Biochemist: An arginine sits on one of the target's strands, next to a glycine and close to a loop rich in leucines. What does a binder need at a site like that? The target is a DUF2147 domain-containing protein from Hymenobacter, and the starting design is a 66-residue minibinder.

Target: MHLFLLLWFLAFGGAESTPTAKAIVGRWQPADKRGTLEIYEHQGRFYGKVAGPTKPRRLDTHNPDPKLRTRPILGVVILQNFRYDGQGSWKDGTIYDPNSGNTYSCILKLRNANTLVVRGYLGISLLGRTVVWTRAH

Starting design: SHRFPFFDAKKFHEEVAEQIKALLAAAESGESTLSEEEKALLRRLLAKARRLLRQEEEAEAEEERQ

Predicted structure:
Amino acid sequence: MHLFLLLWFLAFGGAESTPTAKAIVGRWQPADKRGTLEIYEHQGRFYGKVAGPTKPRRLDTHNPDPKLRTRPILGVVILQNFRYDGQGSWKDGTIYDPNSGNTYSCILKLRNANTLVVRGYLGISLLGRTVVWTRAH
Amino acid sequence: SHRFPFFDAKKFHEEVAEQIKALLAAAESGESTLSEEEKALLRRLLAKARRLLRQEEEAEAEEERQ
Repeated sequence: MHLFLLLWFLAFGGAESTPTAKAIVGRWQPADKRGTLEIYEHQGRFYGKVAGPTKPRRLDTHNPDPKLRTRPILGVVILQNFRYDGQGSWKDGTIYDPNSGNTYSCILKLRNANTLVVRGYLGISLLGRTVVWTRAH
Repeated sequence: SHRFPFFDAKKFHEEVAEQIKALLAAAESGESTLSEEEKALLRRLLAKARRLLRQEEEAEAEEERQ
């Protein structure tokens, strides 16, 4: 590789393509628009809570902790502990599914300012499923 | 039923099971190289994915009876 080309990539590629850590903060919806999740930062980590709409009394009945089964789904934190990697991904986090009560490893990437790529996985990131969420207002 | 819309655990476990089966099939045919330890891990993950899929199907069936 030409040294000239290497210096060019270091000088321009990273700066123009790298979102800030807080770029995922805000409100997001699944493809069918049936819900809103609020992503926020707390102590250098990123989280996501159910912001609505949801049935007023839908409860977290499948939660593995019996003490949590009577809590409303509204406000439940389903994205936890994501760390920004400096390169456009938020890693080392988890996604909780209230339907099954299961929690999965998860990686988030911004495709653009309004499109969040969400990959849940089992064990290694190769074994998983990717869904796309869109920014809400 | 009022399925949580941000994550589809049933589709997730179905897809993971298929991905693992494809990896194991490629190793058995000689198209890829996996250690015996890696194969054993994949078989354990396959069993876990299938167990979790059954749990999701049972939860879904229980909700429909309500």

Structural biologist: Every structure and binding effect we discuss is predicted by computation, and none is measured. That arginine is the target's Arg129. The binder's first helix lies against it and against target Tyr104, Leu122 and Leu127. The binder's N-terminal loop reaches target Leu37, Ile95 and Trp133, while its second helix meets target Ser100 and Leu122. We compare each design with the incumbent, the best one so far.

Biochemist: What happens with His2→Trp, Phe6→Leu and His13→Tyr together?

Structural biologist: They are predicted to be tolerated, with no gain, so the incumbent stays. In the loop, Trp2 trades histidine's contact with target Lys55 for packing that includes Val50 and Ile73, while Leu6 gives up phenylalanine's place against target Leu37 and Trp133. In the first helix, Tyr13 loses a hydrogen bond to target Tyr104. The pose shifts, and gains may offset losses.

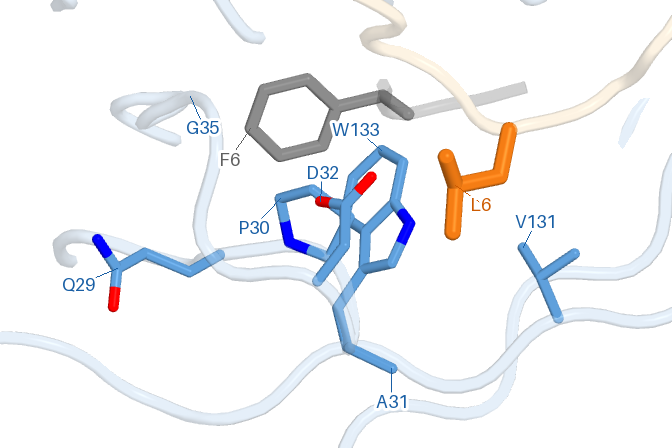
Phe6→Leu near target Pro30, Val131 and Trp133, with the old side chain gray, the new one orange and target residues blue. Throughout, dashed lines are the polar contacts of just the one model drawn; the description keeps to bonds found in a majority of the models.

Biochemist: And Glu15→Asp, in the first helix?

Structural biologist: Predicted affinity is about the same, and Glu15 stays. The shorter aspartate loses packing against target Arg129 but keeps the salt bridge, which may be the more useful interaction.

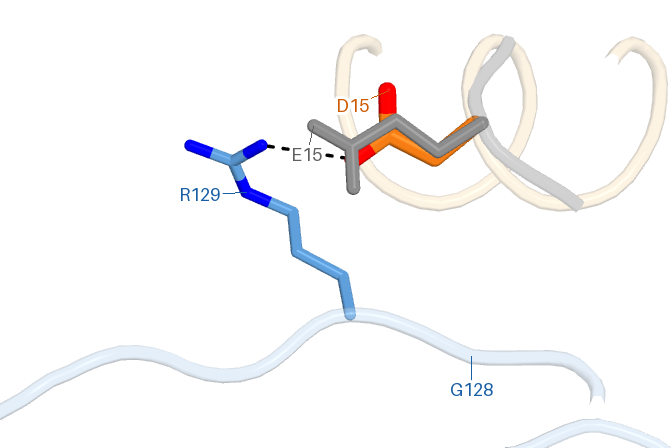
Glu15→Asp beside target Gly128 and Arg129.

Biochemist: What about Phe7→Tyr, in the loop?

Structural biologist: That design is predicted to bind worse. Phenylalanine rests against target Ile95, Asp97 and Tyr104. Tyrosine keeps Ile95 but moves toward target Val131, hydrogen bonding to the backbone of Gly120 and Arg129. Those bonds may not repay the cost of taking a hydroxyl out of water.

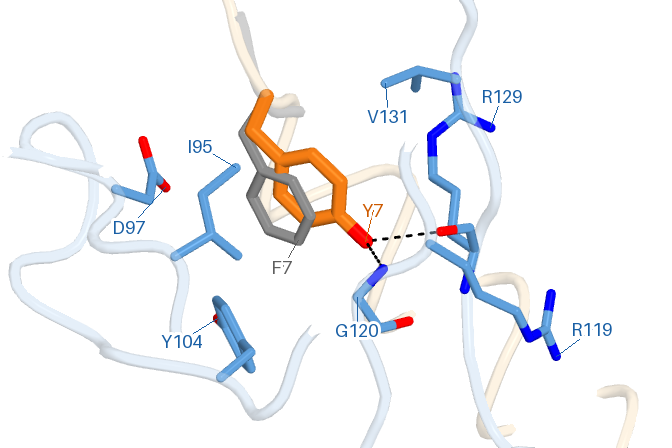
Phe7→Tyr among target Ile95, Tyr104, Gly120 and Arg129.

Biochemist: How do Lys11→Trp, Phe12→Trp and Glu56→His fare?

Structural biologist: Predicted affinity decreases sharply. In the first helix, Phe12 lies across target Gly120 and Gly128, where the absence of side chains leaves room for a ring. Trp12 stays there but exchanges target Leu122 for Leu127. Trp11 only grazes target Arg129, and His56, in the second helix, loosens the contact with target Ser100. Binder Gln19 also loses a hydrogen bond. No single substitution can be blamed.

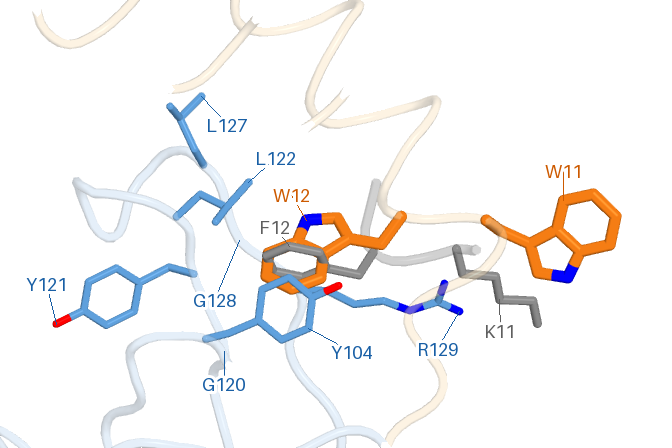
Phe12→Trp and Lys11→Trp near target Tyr104, Gly120, Gly128 and Arg129.

Biochemist: What does Phe6→Arg do?

Structural biologist: It makes the design far less likely to bind, by the model. Phenylalanine sits against target Pro30, Leu37 and Trp133, whereas the arginine design has no reliable placement. A charge is probably costly in such nonpolar surroundings.

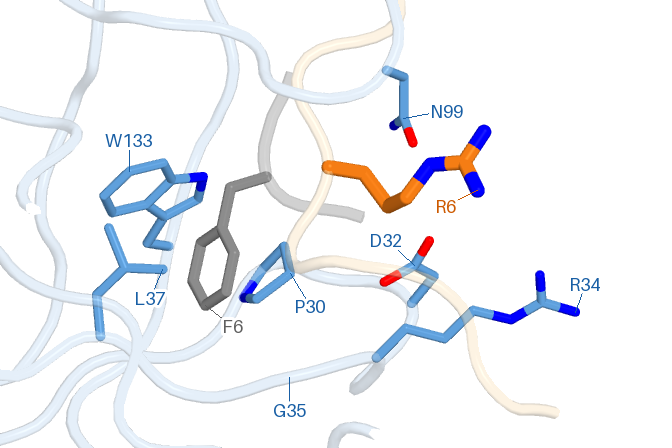
Phe6→Arg with target Pro30, Leu37 and Trp133.

Biochemist: And Val16→Asn, in the first helix?

Structural biologist: It is predicted to be damaging. Valine fits against target Leu122, Leu127 and Gly128. Asparagine hydrogen bonds to the backbone there but loses Leu122, and binder Gln19 loses its own bond to target Gly128. A polar amide seems a poor exchange for nonpolar packing among leucines.

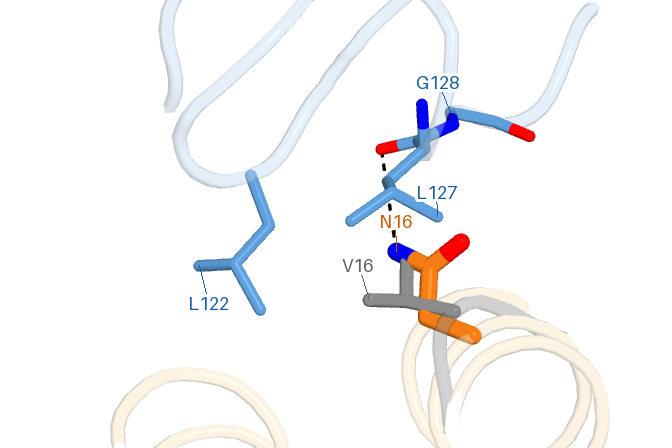
Val16→Asn beside target Leu122, Leu127 and Gly128.

Biochemist: What about Phe4→Asn, in the loop?

Structural biologist: Predicted affinity increases, and this design becomes the incumbent. Phenylalanine lies against target Val50, Ile73, Ile78 and Pro98, with a backbone hydrogen bond to Asn99. Asparagine gives those up and hydrogen bonds to target Asp97. An amide is a good partner for a carboxylate, though the contacts alone don't explain why this outweighs the lost packing.

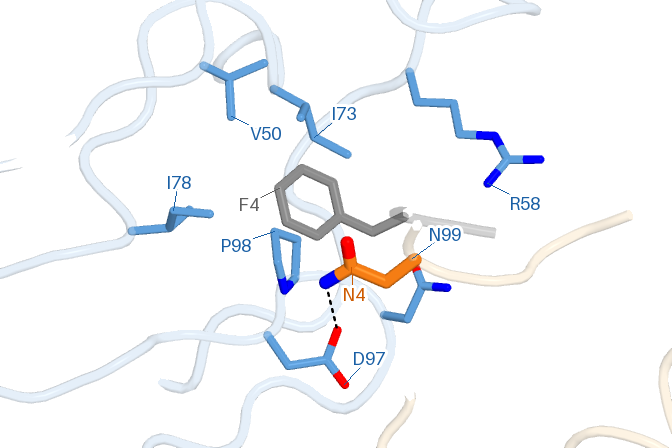
Phe4→Asn with target Val50, Ile78, Asp97 and Asn99.

Biochemist: With Asn4 carried forward, how does Phe7→Tyr fare?

Structural biologist: Predicted affinity is again lower. Tyrosine retains target Tyr104 this time, but still leaves Asp97 and bonds to the backbone of Gly120 and Arg129. The repeat suggests that this spot prefers a ring without a hydroxyl.

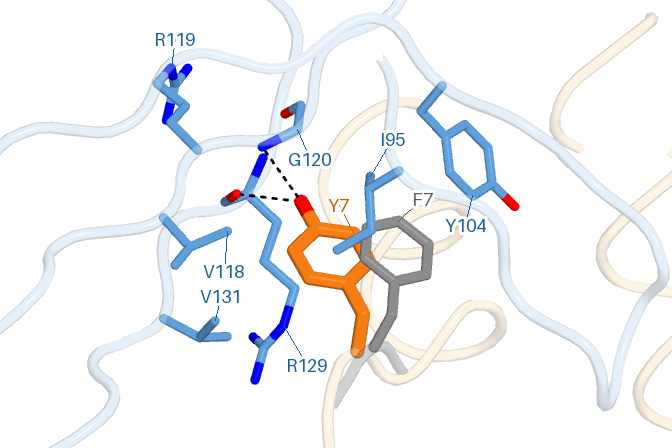
Phe7→Tyr near target Ile95, Tyr104, Gly120 and Val131.

Biochemist: What comes of Lys11→Arg, Glu15→Leu and Glu56→Asp?

Structural biologist: The design is predicted to bind much worse. Arg11 keeps a positive charge beside target Arg129, while Leu15 touches that arginine but cannot form glutamate's salt bridge. Asp56 loses an already faint contact with target Ser100. Like charges left without a balancing acid are a plausible cause, but no substitution is isolated.

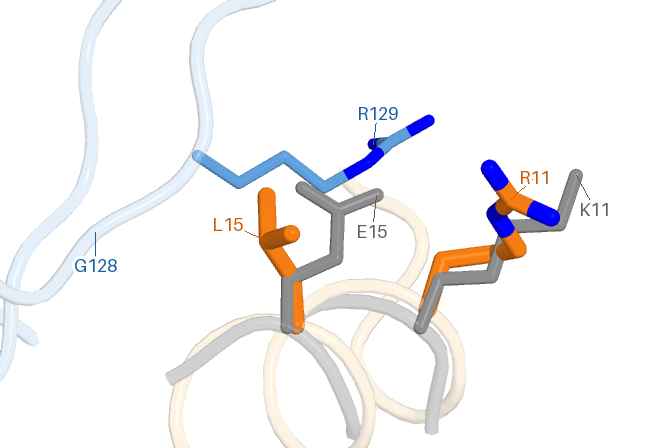
Glu15→Leu and Lys11→Arg beside target Gly128 and Arg129.

Biochemist: And Phe12→Trp by itself?

Structural biologist: It is predicted to be severely damaging. Phenylalanine fits over the target's glycines, between Tyr104 and Arg129, and with tryptophan no convincing complex emerges. The larger ring may be too bulky for that space.

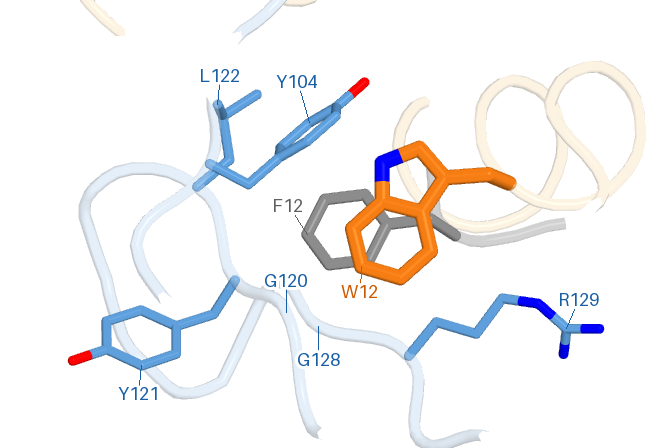
Phe12→Trp among target Tyr104, Gly120, Gly128 and Arg129.

Biochemist: What does Glu15→Asp do on this incumbent?

Structural biologist: It is predicted to be tolerated, as before, and is not carried forward. The salt bridge to target Arg129 again survives the loss of packing, suggesting that charge matters more here than length.

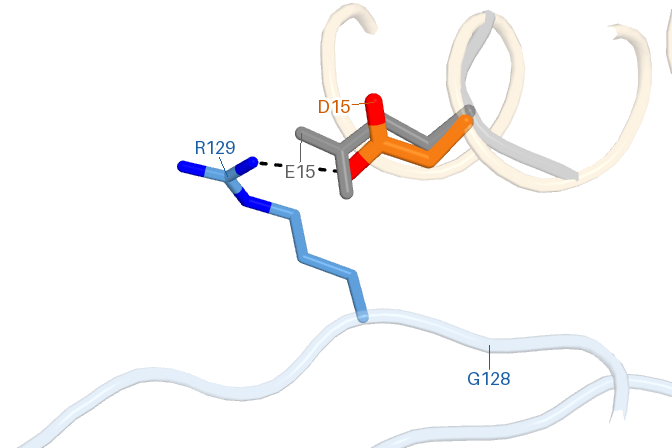
Glu15→Asp with target Gly128 and Arg129.

Biochemist: How about Arg3→Glu, Val16→Phe and Glu56→Gln?

Structural biologist: By the model, that design is much less likely to bind. In the incumbent, the loop's Arg3 forms a salt bridge with target Asp32, Val16 sits among the target's leucines, and Glu56 brushes target Ser100. The new arrangement is too uncertain to read. Charge reversal or crowding by the ring could contribute, but the effects can't be separated.

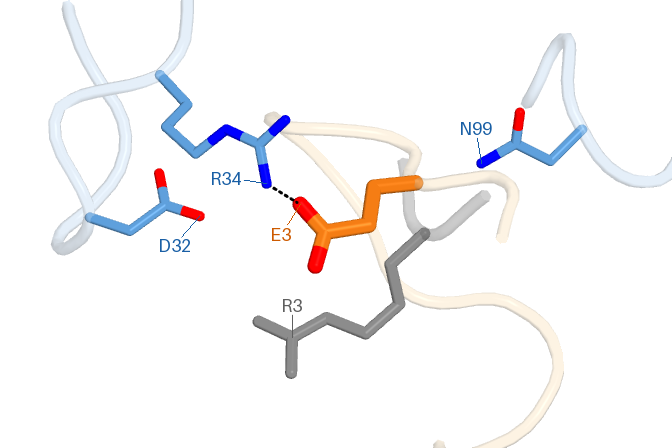
Arg3→Glu near target Asp32, Arg34 and Asn99.

Biochemist: And Ala9→Asp, in the first helix?

Structural biologist: Predicted affinity is far lower. Alanine only just reaches target Asp97 and Tyr104. Aspartate gains hydrogen bonds to target Ser100 and Tyr104 but presses its negative charge against Asp97, and that repulsion probably dominates.

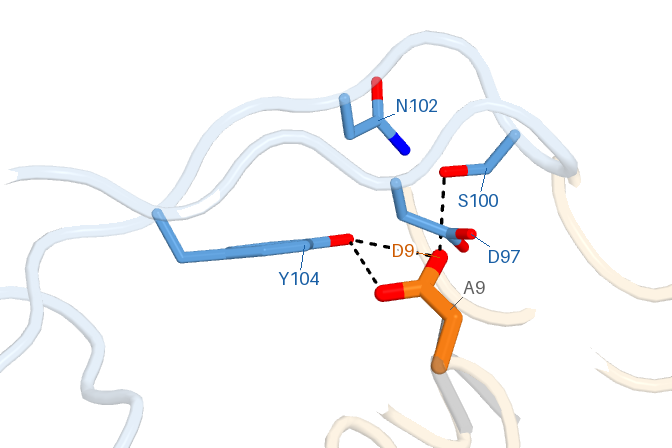
Ala9→Asp among target Asp97, Ser100, Asn102 and Tyr104.

Biochemist: What happens with Lys11→Gln?

Structural biologist: The design is predicted to bind worse. Glutamine keeps lysine's packing against target Arg129 and replaces a like-charge pairing with a hydrogen bond. That looks favorable, so these contacts don't account for the result.

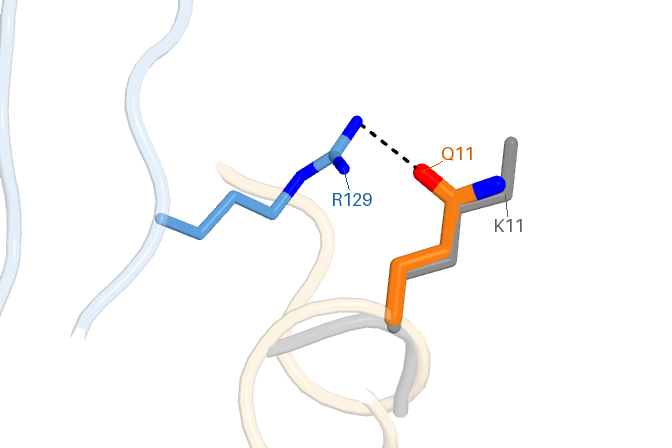
Lys11→Gln beside target Arg129.

Biochemist: And Pro5→Tyr, in the loop?

Structural biologist: Predicted affinity decreases. Both side chains lean on target Arg34, but with tyrosine, binder Asn4 loses its hydrogen bond to target Asp97. Proline's restricted backbone may hold the loop in a shape that supports that bond.

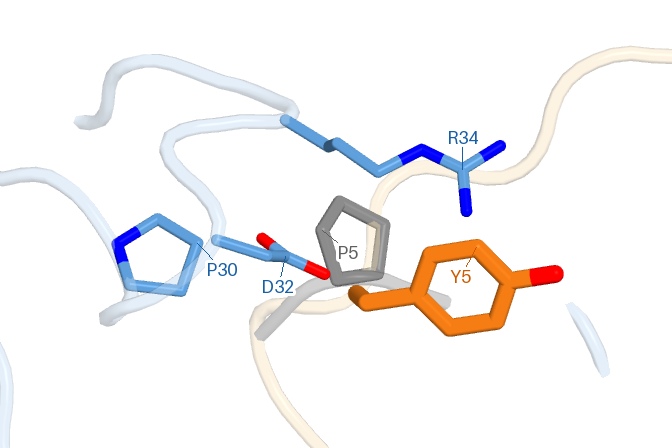
Pro5→Tyr near target Pro30, Asp32 and Arg34.

Biochemist: How does Phe12→Tyr fare?

Structural biologist: It is predicted to be highly damaging. Phenylalanine's close fit against target Tyr104, Gly120 and Gly128 gives way to a complex that can't be modelled reliably. As with tryptophan, there may be no room for extra atoms, and burying the hydroxyl could add a cost.

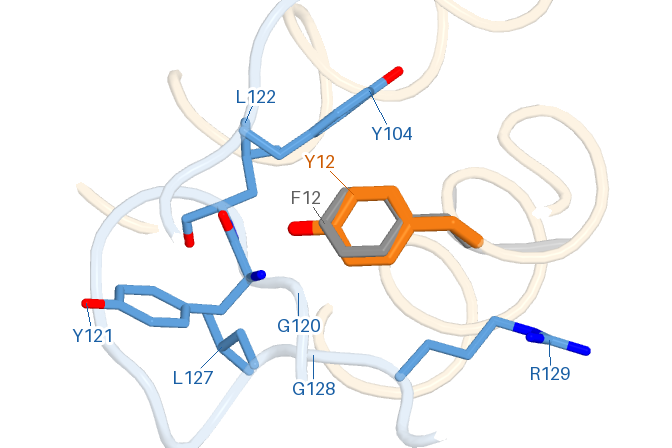
Phe12→Tyr among target Tyr104, Gly120, Tyr121 and Gly128.

Biochemist: What about Arg3→Thr?

Structural biologist: Predicted affinity is essentially unchanged, so Arg3 stays. The salt bridge to target Asp32 is replaced by a hydrogen bond to target Arg34. One polar contact apparently stands in for the other.

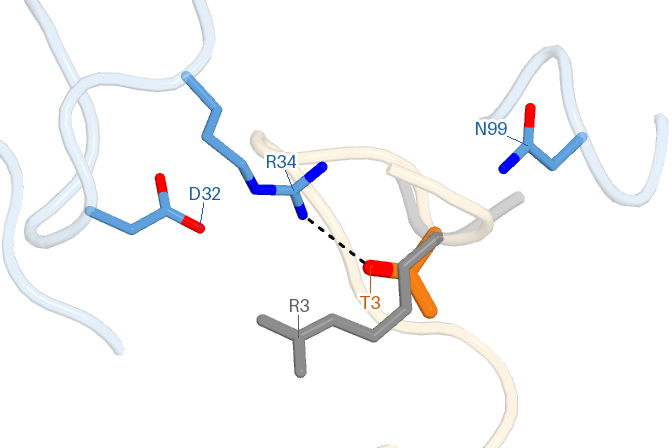
Arg3→Thr near target Asp32, Arg34 and Asn99.

Biochemist: What comes of Phe6→Tyr, His13→Leu and Glu63→Ala?

Structural biologist: This design is predicted to bind much better and becomes the incumbent. Tyr6 keeps the ring against target Leu37 and Trp133, reaches Val50 and hydrogen bonds to the backbone of Thr36, while its own backbone bonds to Trp133. Leu13 stays against target Tyr104 without histidine's hydrogen bond. Position 63, in the second helix, has no lasting contact before or after. Binder Gln55 also gains a hydrogen bond to target Asn102. A ring whose hydroxyl finds a partner is an appealing explanation, but the credit belongs to the substitutions as a set.

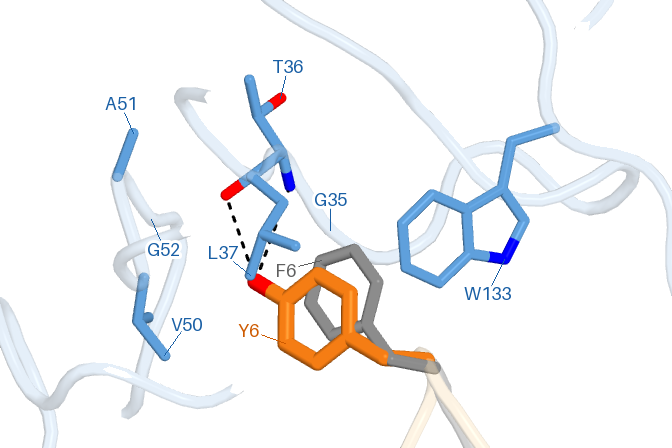
Phe6→Tyr among target Thr36, Leu37, Val50 and Trp133.

Biochemist: And Gln19→Asn, in the first helix?

Structural biologist: Predicted affinity is lower. Glutamine lies along target Leu127 and hydrogen bonds to the backbone of Gly128, whereas asparagine only skims Gly128. Being a methylene shorter, it probably cannot span the gap.

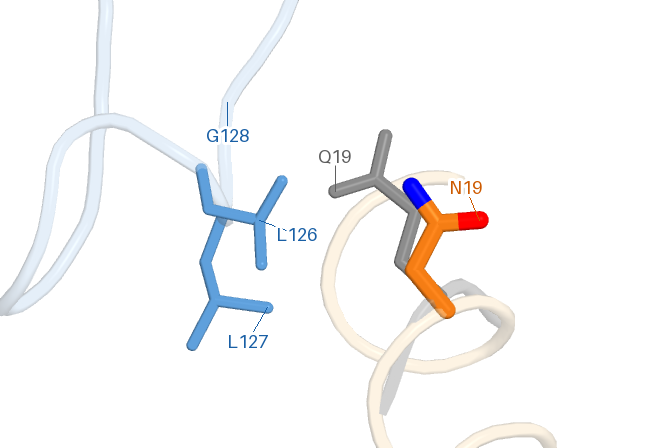
Gln19→Asn beside target Leu126, Leu127 and Gly128.

Biochemist: Which design comes out best overall?

Structural biologist: The one carrying Phe4→Asn, Phe6→Tyr, His13→Leu and Glu63→Ala. It is predicted to bind far better than the start, and its interface is modelled with confidence.

Final design: SHRNPYFDAKKFLEEVAEQIKALLAAAESGESTLSEEEKALLRRLLAKARRLLRQEEEAEAEAERQ

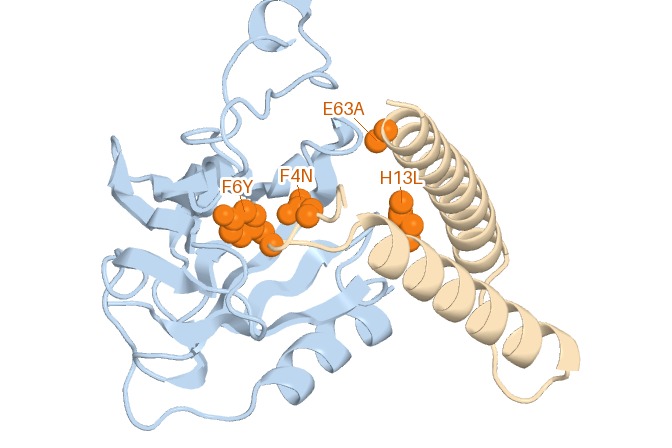
The final complex, with the target pale blue, the binder pale orange and side chains that differ from the start as orange spheres.

Biochemist: So what does this target want from a binder?

Structural biologist: The predictions favor aromatic rings closely matched to their surroundings. Binder position 12 wants phenylalanine over target Gly120 and Gly128, and position 7 wants phenylalanine against target Ile95 and Tyr104. Position 6 suits an uncharged ring beside target Leu37 and Trp133, with tyrosine appearing in the best combination alongside Leu13 and Ala63.

Around those rings, they favor an acid at 15 for target Arg129, valine at 16 for the leucine-rich loop, and glutamine at 19 to reach the target's backbone. They also favor asparagine at 4 for target Asp97, proline at 5 and, for unclear reasons, lysine at 11.

They argue against tyrosine at 7 or 12, tryptophan at 12, arginine at 6, asparagine at 16, and an acid replacing the small Ala9 next to target Asp97. Several designs gain hydrogen bonds yet lose predicted affinity, so a new polar group has to be weighed against the packing it disturbs and the charges it approaches.